# Mutating a minibinder against a bacterial GNAT-family N-acetyltransferase

Target N-acetyltransferase: MDVRTIGVDDLDLICQHREAMFQEAGFAPGTLRTMTDHFRAWLRPRLADGSYFGFLLTDAGRPVAGIGLMLVDWPPHPAHPTQDRRGYVLNVYVAPTRRRRGLAQQLMALAEAEFARRGVEFAVLHATEAGRPLYQRSGWNQTSEMSKVIAPPAQ

Starting binder: SVDLGKVMKLAQKFARENSDKSEKEFEAALKAQLEKFRKEFEKLAKNPTKEFRQDAAAFLVGFRAFSSDEYHRLQAER

Modelled complex:
């Protein structure tokens, strides 16, 4: 299993990973098609300028798992009192036939090392229900974040 | 710059070489190994550049995480 940094040519693959992750989490196909169209447009410039970064794991050159990373603007906080940013992890995906082999854990360790390289002191993610045990075993802590729908998506 | 794929392979080798240790003994061996790496980095650069500091941080954090993950994976296979 080899490690490869994501690049501009990975746009479609990242979109596929994100959509597959949400499909497995039970979101409706129509909602996902709308999301993916907008996400592709959002992602393209961020791959180009590197503000969306991350890794793929490859088997004989074929991507089998991936992770996305960002730095997000955030006011100084007790978890990072001198920094106006924190790390954010998204789009963690492992091909169904390759699961339960430690690949997601390898991706999380890559994320931690890359954030350390960039001097990031604190990182967050939003776990799917299926992913929560993995993140907890990898040392991620559940927080008190609350969410509310303010305006339902348009029909 | 640091190649995290190579760091991962190096750390996994370390975990395999120490797989017979208890978790407490493994953590002690890992801590000692990280300290050896830290001292080597200090020897290589008394006044390190920002890039060198960033690469050293990635190496140390990565080595620890990859080693610990592999050790626990190997224990689960027993």
């Amino acid at each position: 299993m080899d490690v490869r940094t994501i690049g501009v040519d990975d746009l479609d693959l990242i979109c596929q990973h994100r959509e597959a992750m949400f499909q497995e989490a039970g979101f409706a196909p129509g909602t996902l098609r709308t999301m993916t169209d907008h996400f592709r447009a959002w992602l393209r410039p961020r791959l180009a300028d590197g503000s969306y970064f991350g890794f793929l794991l490859t088997d004989a050159g074929r991507p089998v798992a991936g992770i996305g990373l960002m730095l997000v603007d955030w006011p100084p906080h007790p978890a990072h009192p001198t920094q106006d940013r924190r790390g954010y992890v998204l789009n963690v995906y492992v091909a169904p036939t390759r699961r339960r082999r430690g690949l997601a854990q390898q991706l999380m360790a890559l994320a931690e090392a890359e954030f350390a390289r960039r001097g990031v002191e604190f990182a967050v993610l939003h776990a799917t229900e299926a992913g929560r045990p993995l993140y907890q075993r990898s040392g991620w802590n559940q927080t008190s974040e609350m969410s509310k729908v303010i305006a339902p998506p348009a029909q | 710059s640091v190649d995290l794929g190579k760091v991962m392979k190096l750390a996994q080798k370390f975990a395999r070489e120490n797989s017979d240790k208890s978790e407490k003994e493994f953590e002690a061996a890992l801590k000692a190994q990280l300290e050896k790496f830290r001292k080597e980095f200090e020897k290589l650069a008394k006044n390190p550049t920002k890039e060198f500091r960033q690469d050293a941080a990635a190496f140390l954090v990565g080595f620890r995480a990859f080693s610990s993950d592999e050790y626990h994976r190997l224990q689960a296979e027993r």

All structures and binding effects here are model predictions, so experiments might show something different.

## Trial 1: D55E + A58I + F66L

How does a binder carrying D55E + A58I + F66L compare with the parent sequence, the best design so far?

Prediction: Much lower affinity. In the parent's third helix, Asp55 grazes target Arg117, Ala58 packs against it, and Phe66 rests on target Ala109 and Leu110. The variant has no reliable pose, and the three effects cannot be separated.

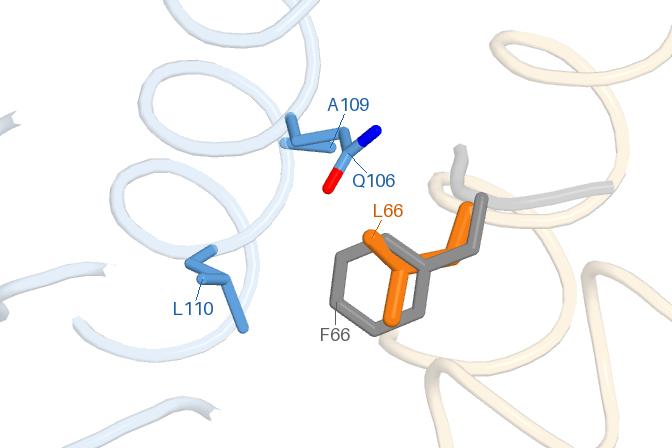
F66L beside target Gln106, Ala109 and Leu110, with the old side chain gray, the new one orange and target residues blue. These views use one predicted model apiece and draw its polar contacts as dashes; the description keeps to bonds found in a majority of the models.

## Trial 2: L4K + A58L + G62H

Is binding better after L4K + A58L + G62H?

Prediction: No, far worse, with no dependable placement. Leu4, in the first helix, normally sits against target Phe55, Leu110 and Ala113, a greasy patch ill suited to charged lysine. Replacing Ala58 and Gly62 may also crowd the target helix.

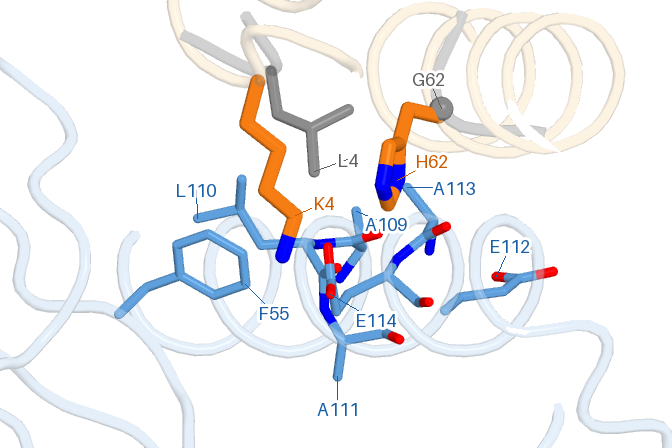
L4K and G62H laid onto the parent's pose near target Phe55, Leu110 and Ala113.

## Trial 3: G5S + M8K + Q54P

Would a G5S + M8K + Q54P variant beat the parent sequence?

Prediction: It would probably fall far short. No convincing complex forms. Lysine puts a charge where Met8 packs against target Val3, Gln106 and Leu110, while proline could distort the third helix beside target Arg117. Gly5 only brushes target Val3.

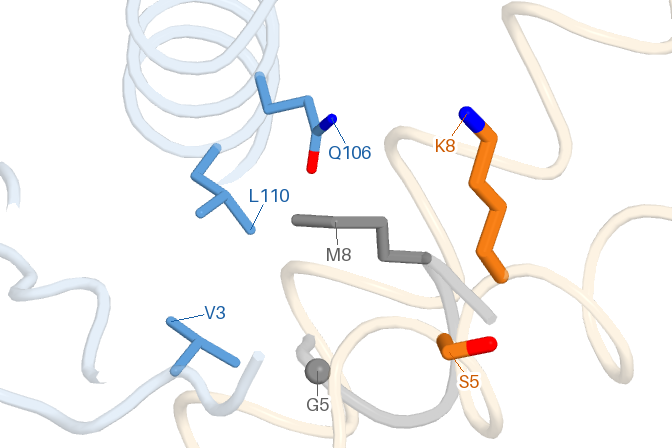
M8K and G5S near target Val3, Gln106 and Leu110.

## Trial 4: Q54N + A65L + D69N

Does Q54N + A65L + D69N make the binder less effective?

Prediction: No, more effective, and this becomes the parent sequence. Asn54 stays against target Arg117. Leu65 keeps alanine's contact with target Ala109 and also reaches Glu112. Asn69, whose amide can donate a hydrogen bond, makes one to the backbone of target Gln105, which Asp69 only skimmed. Binder Leu4 also picks up target Glu114. No mutation can claim the gain alone.

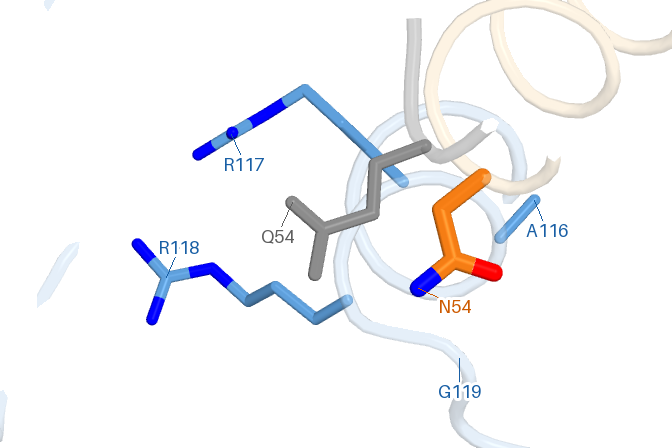
Q54N beside target Ala116, Arg117 and Arg118.

## Trial 5: M8F + D55N + A58L

Does M8F + D55N + A58L affect binding?

Prediction: It seems to: binding weakens sharply, and the pose becomes uncertain. A rigid ring may not fit where flexible Met8 meets target Val3, Gln106 and Leu110. Ala58 also grows again, next to target Arg117, so the cause is ambiguous.

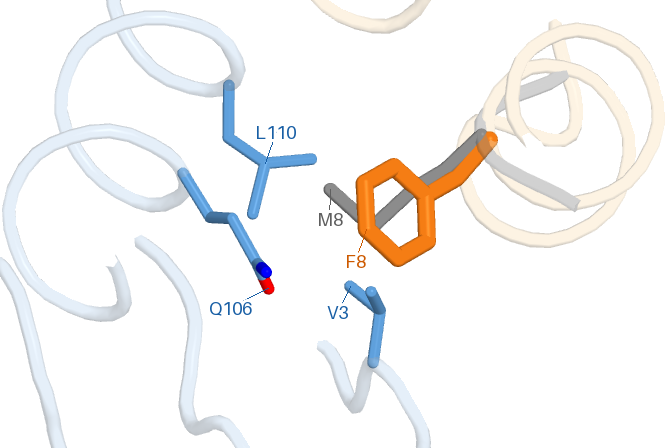
M8F laid onto the parent's pose near target Val3, Gln106 and Leu110.

## Trial 6: R64N

What should we expect from R64N?

Prediction: Roughly unchanged binding, so the parent stays. Arg64 only grazes target Glu112, and Asn64 makes no lasting contact. Despite their opposite charges, the arginine and glutamate apparently contribute little as a pair.

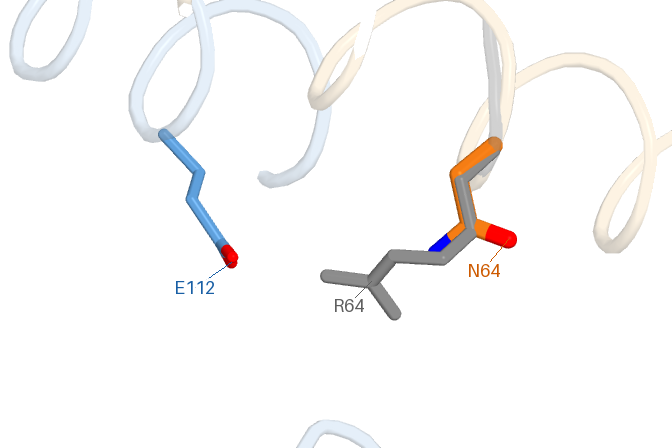
R64N near target Glu112.

## Trial 7: N54H + D55L + L65I

Imagine the parent with N54H + D55L + L65I. How does its affinity compare?

Prediction: Far lower, without a trustworthy pose. Both residues changed beside target Arg117 become bulkier, and one loses its negative charge. Isoleucine branches closer to the backbone than Leu65 and may fit target Ala109 and Glu112 less well. Any of these could matter.

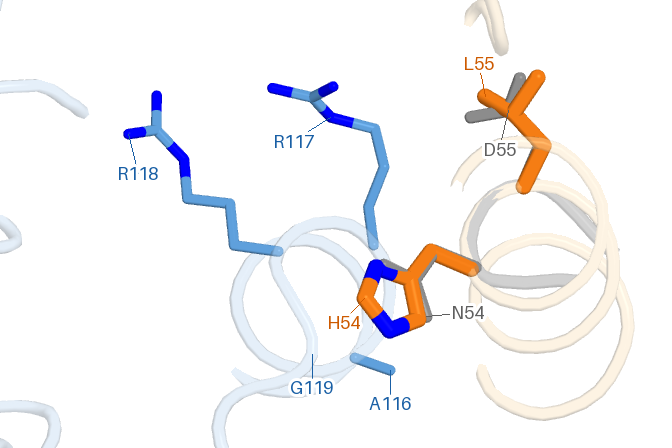
N54H and D55L near target Arg117 and Arg118.

## Trial 8: N54R

Does binding improve after N54R?

Prediction: No, it is about the same, and Asn54 stays. The longer arginine keeps the contact with target Arg117 and extends to Arg118 and Gly119. Repulsion between positive charges may offset the extra packing.

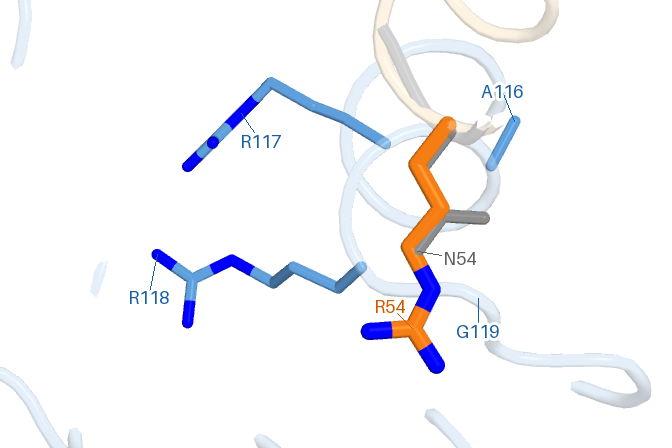
N54R beside target Arg117, Arg118 and Gly119.

## Trial 9: L4Q

If L4Q were built, would it outdo the parent sequence?

Prediction: Probably not; it would fall short. Leu4 packs against target Leu110, Ala113 and Glu114, whereas glutamine holds on to Leu110 alone. A polar amide seems a poor substitute on this largely hydrophobic patch.

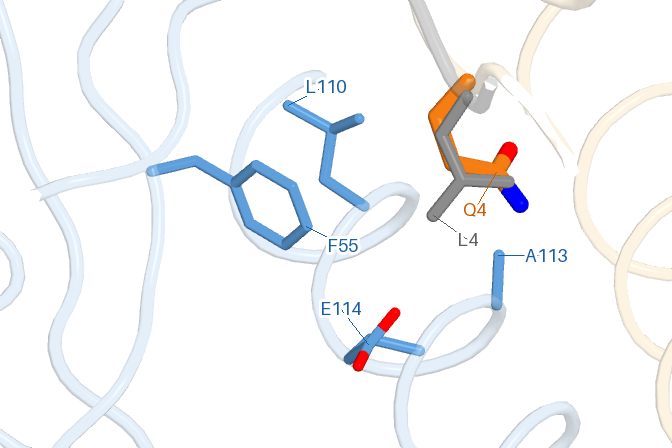
L4Q near target Leu110, Ala113 and Glu114.

## Trial 10: E27K + A57I + L65A

Is the binder less effective with E27K + A57I + L65A?

Prediction: Yes, less effective. Position 27, in the second helix, stays clear of the target. Ile57 gains packing on target Ala116, and Asn54 hydrogen-bonds to the backbone of target Arg117. But Ala65 no longer reaches target Glu112, and Met8 slips off target Leu110. Those losses plausibly outweigh the gains.

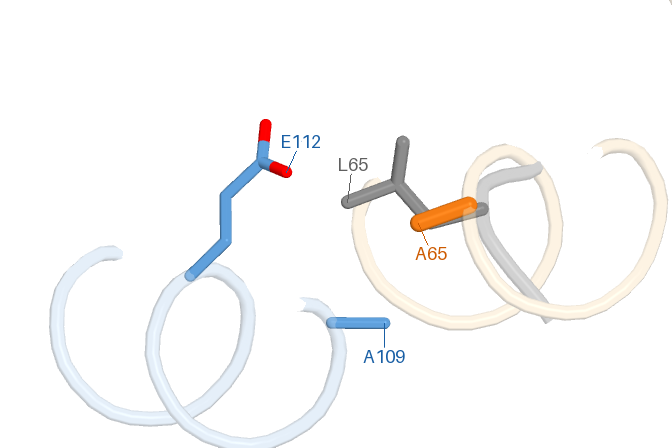
L65A beside target Ala109 and Glu112.

## Trial 11: L65F

Does L65F change how well the binder binds?

Prediction: It seems to: binding is much weaker. Phenylalanine touches target Ala109 and Glu112 just as leucine does, and Asn54 even gains a hydrogen bond to the backbone of target Arg117. The contacts don't explain the drop, though the ring's size or shape might.

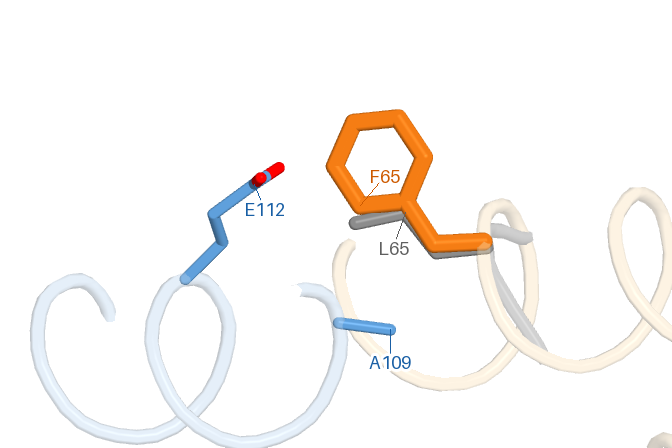
L65F beside target Ala109 and Glu112.

## Trial 12: L4N + Q12N + N54T

What would L4N + Q12N + N54T do?

Prediction: Expect far weaker binding, with no settled pose. Asparagine replaces the leucine covering target Leu110 and Ala113, echoing L4Q. The changes at Gln12, near target Gln106, and Asn54, against target Arg117, may contribute too.

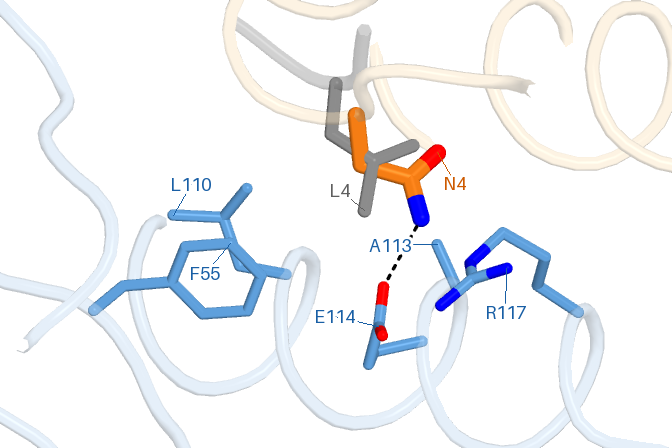
L4N near target Leu110, Ala113 and Glu114.

## Trial 13: M8Q + N54T + R64K

How does affinity with M8Q + N54T + R64K compare with the parent's?

Prediction: Much lower, and the binder cannot be placed reliably. Since Arg64 proved dispensable, suspicion falls on the other mutations. Glutamine is more polar than Met8 against target Val3 and Leu110, and threonine's branching could strain the helix at position 54.

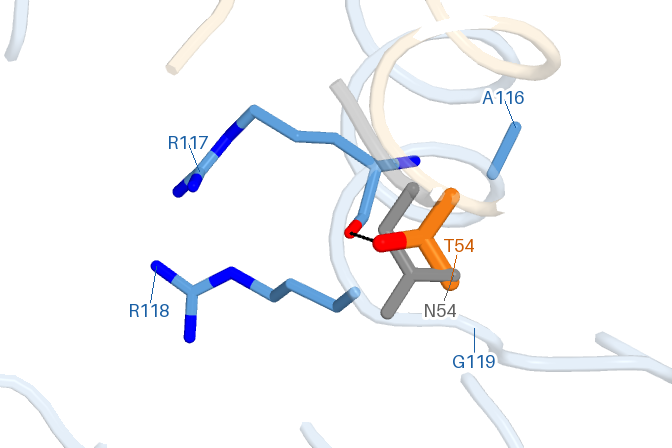
N54T near target Ala116, Arg117 and Arg118.

## Trial 14: F66Q

Is binding better after F66Q?

Prediction: Yes, and this becomes the parent sequence. Phe66 packs against target Ala109 and Leu110. Gln66 keeps Ala109, packs against target Gln106 and hydrogen-bonds to its backbone, something phenylalanine's ring cannot do. That bond may explain the gain, which comes even though Leu4, Met8 and position 66 all let go of target Leu110, and Val61 leaves target Ala116.

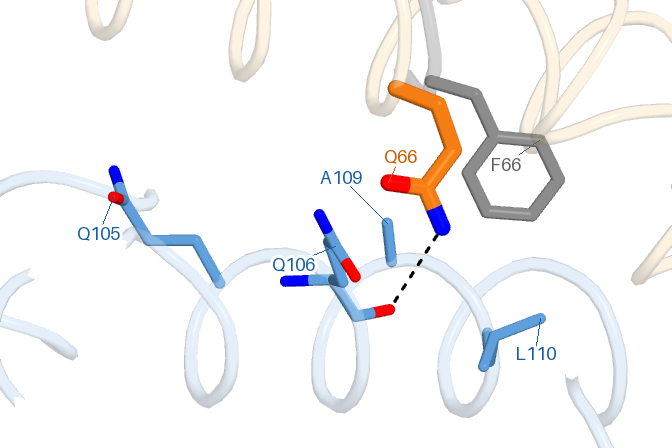
F66Q beside target Gln106, Ala109 and Leu110.

## Trial 15: Q12R

Would Q12R beat the parent sequence?

Prediction: Probably not; it would bind less well. Glutamine and arginine both just brush target Gln106 from the first helix, so the contacts leave this result unexplained.

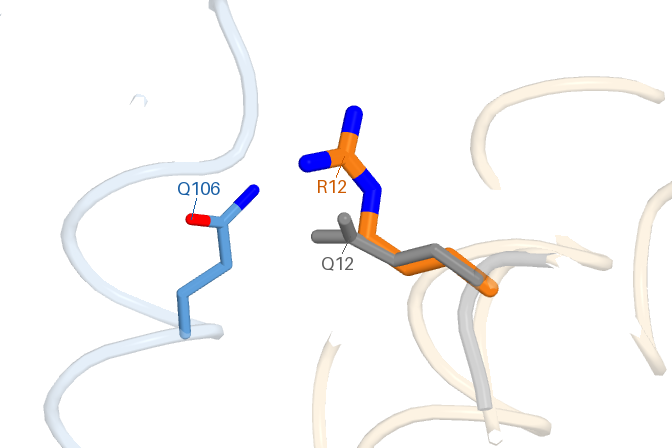
Q12R near target Gln106.

## Trial 16: A58L

Does A58L make the binder less effective?

Prediction: Yes, far less, with no credible pose. Ala58 tucks its methyl group against target Arg117, and leucine probably has no room there. This lone mutation suggests that enlarging position 58 could have been enough to sink trials 1, 2 and 5.

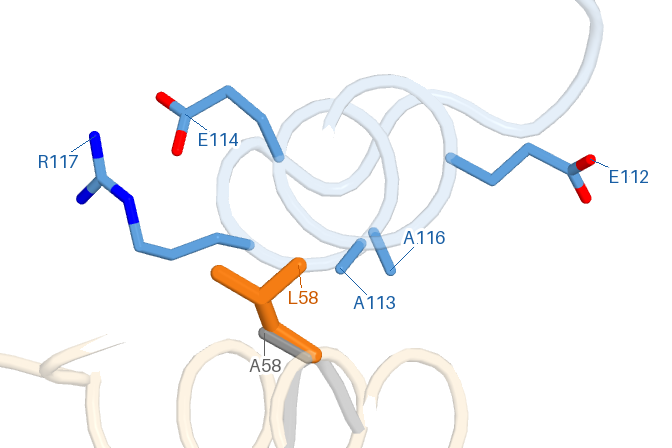
A58L laid onto the parent's pose near target Ala113, Ala116 and Arg117.

## Trial 17: G5E + Q12E + N69M

Does G5E + Q12E + N69M affect binding?

Prediction: It seems to: binding weakens greatly, and no clear pose emerges. Methionine's side chain cannot make Asn69's hydrogen bond to the backbone of target Gln105. The glutamates also add negative charge near target Val3 and Gln106, so the blame may be shared.

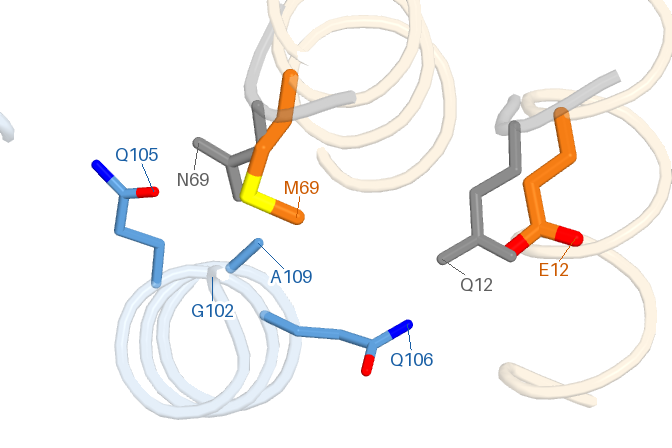
N69M and Q12E near target Gln105, Gln106 and Ala109.

## What this target wants from a binder

The best design carries Q54N + A65L + F66Q + D69N and is predicted to bind far better than the start.

Final binder: SVDLGKVMKLAQKFARENSDKSEKEFEAALKAQLEKFRKEFEKLAKNPTKEFRNDAAAFLVGFRLQSSNEYHRLQAER

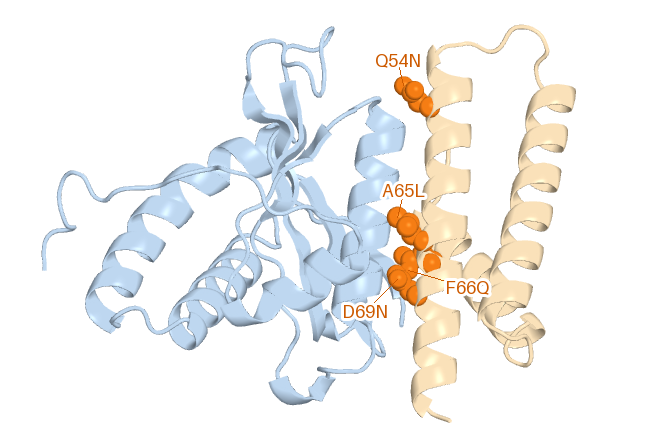
The final complex, with the target pale blue, the binder pale orange and side chains that differ from the start as orange spheres.

The predictions favor close packing along the target helix from Gln105 to Arg117, with amides at one end. Binder Gln66 and Asn69 hydrogen-bond to the backbones of target Gln106 and Gln105, though only Gln66's benefit is shown in isolation. Further along, the favored residues are a medium-sized leucine at 65 against target Ala109 and Glu112, and a small alanine at 58 against target Arg117. Between them, Val61, never mutated, covers target Glu112 and Ala113.

In the first helix, the predictions favor hydrophobic Leu4 against target Ala113 and Glu114. Met8, on target Val3 and Gln106, looks worth keeping, although it is only replaced alongside other mutations. Untested Lys9 forms a salt bridge with target Asp2 and a hydrogen bond to the backbone of target Met1. Position 54 accepts asparagine or arginine, as does 64.

The models argue against bulk at 58, phenylalanine at 65, a polar residue at 4 and arginine at 12. Extra contacts alone do not guarantee better predicted binding.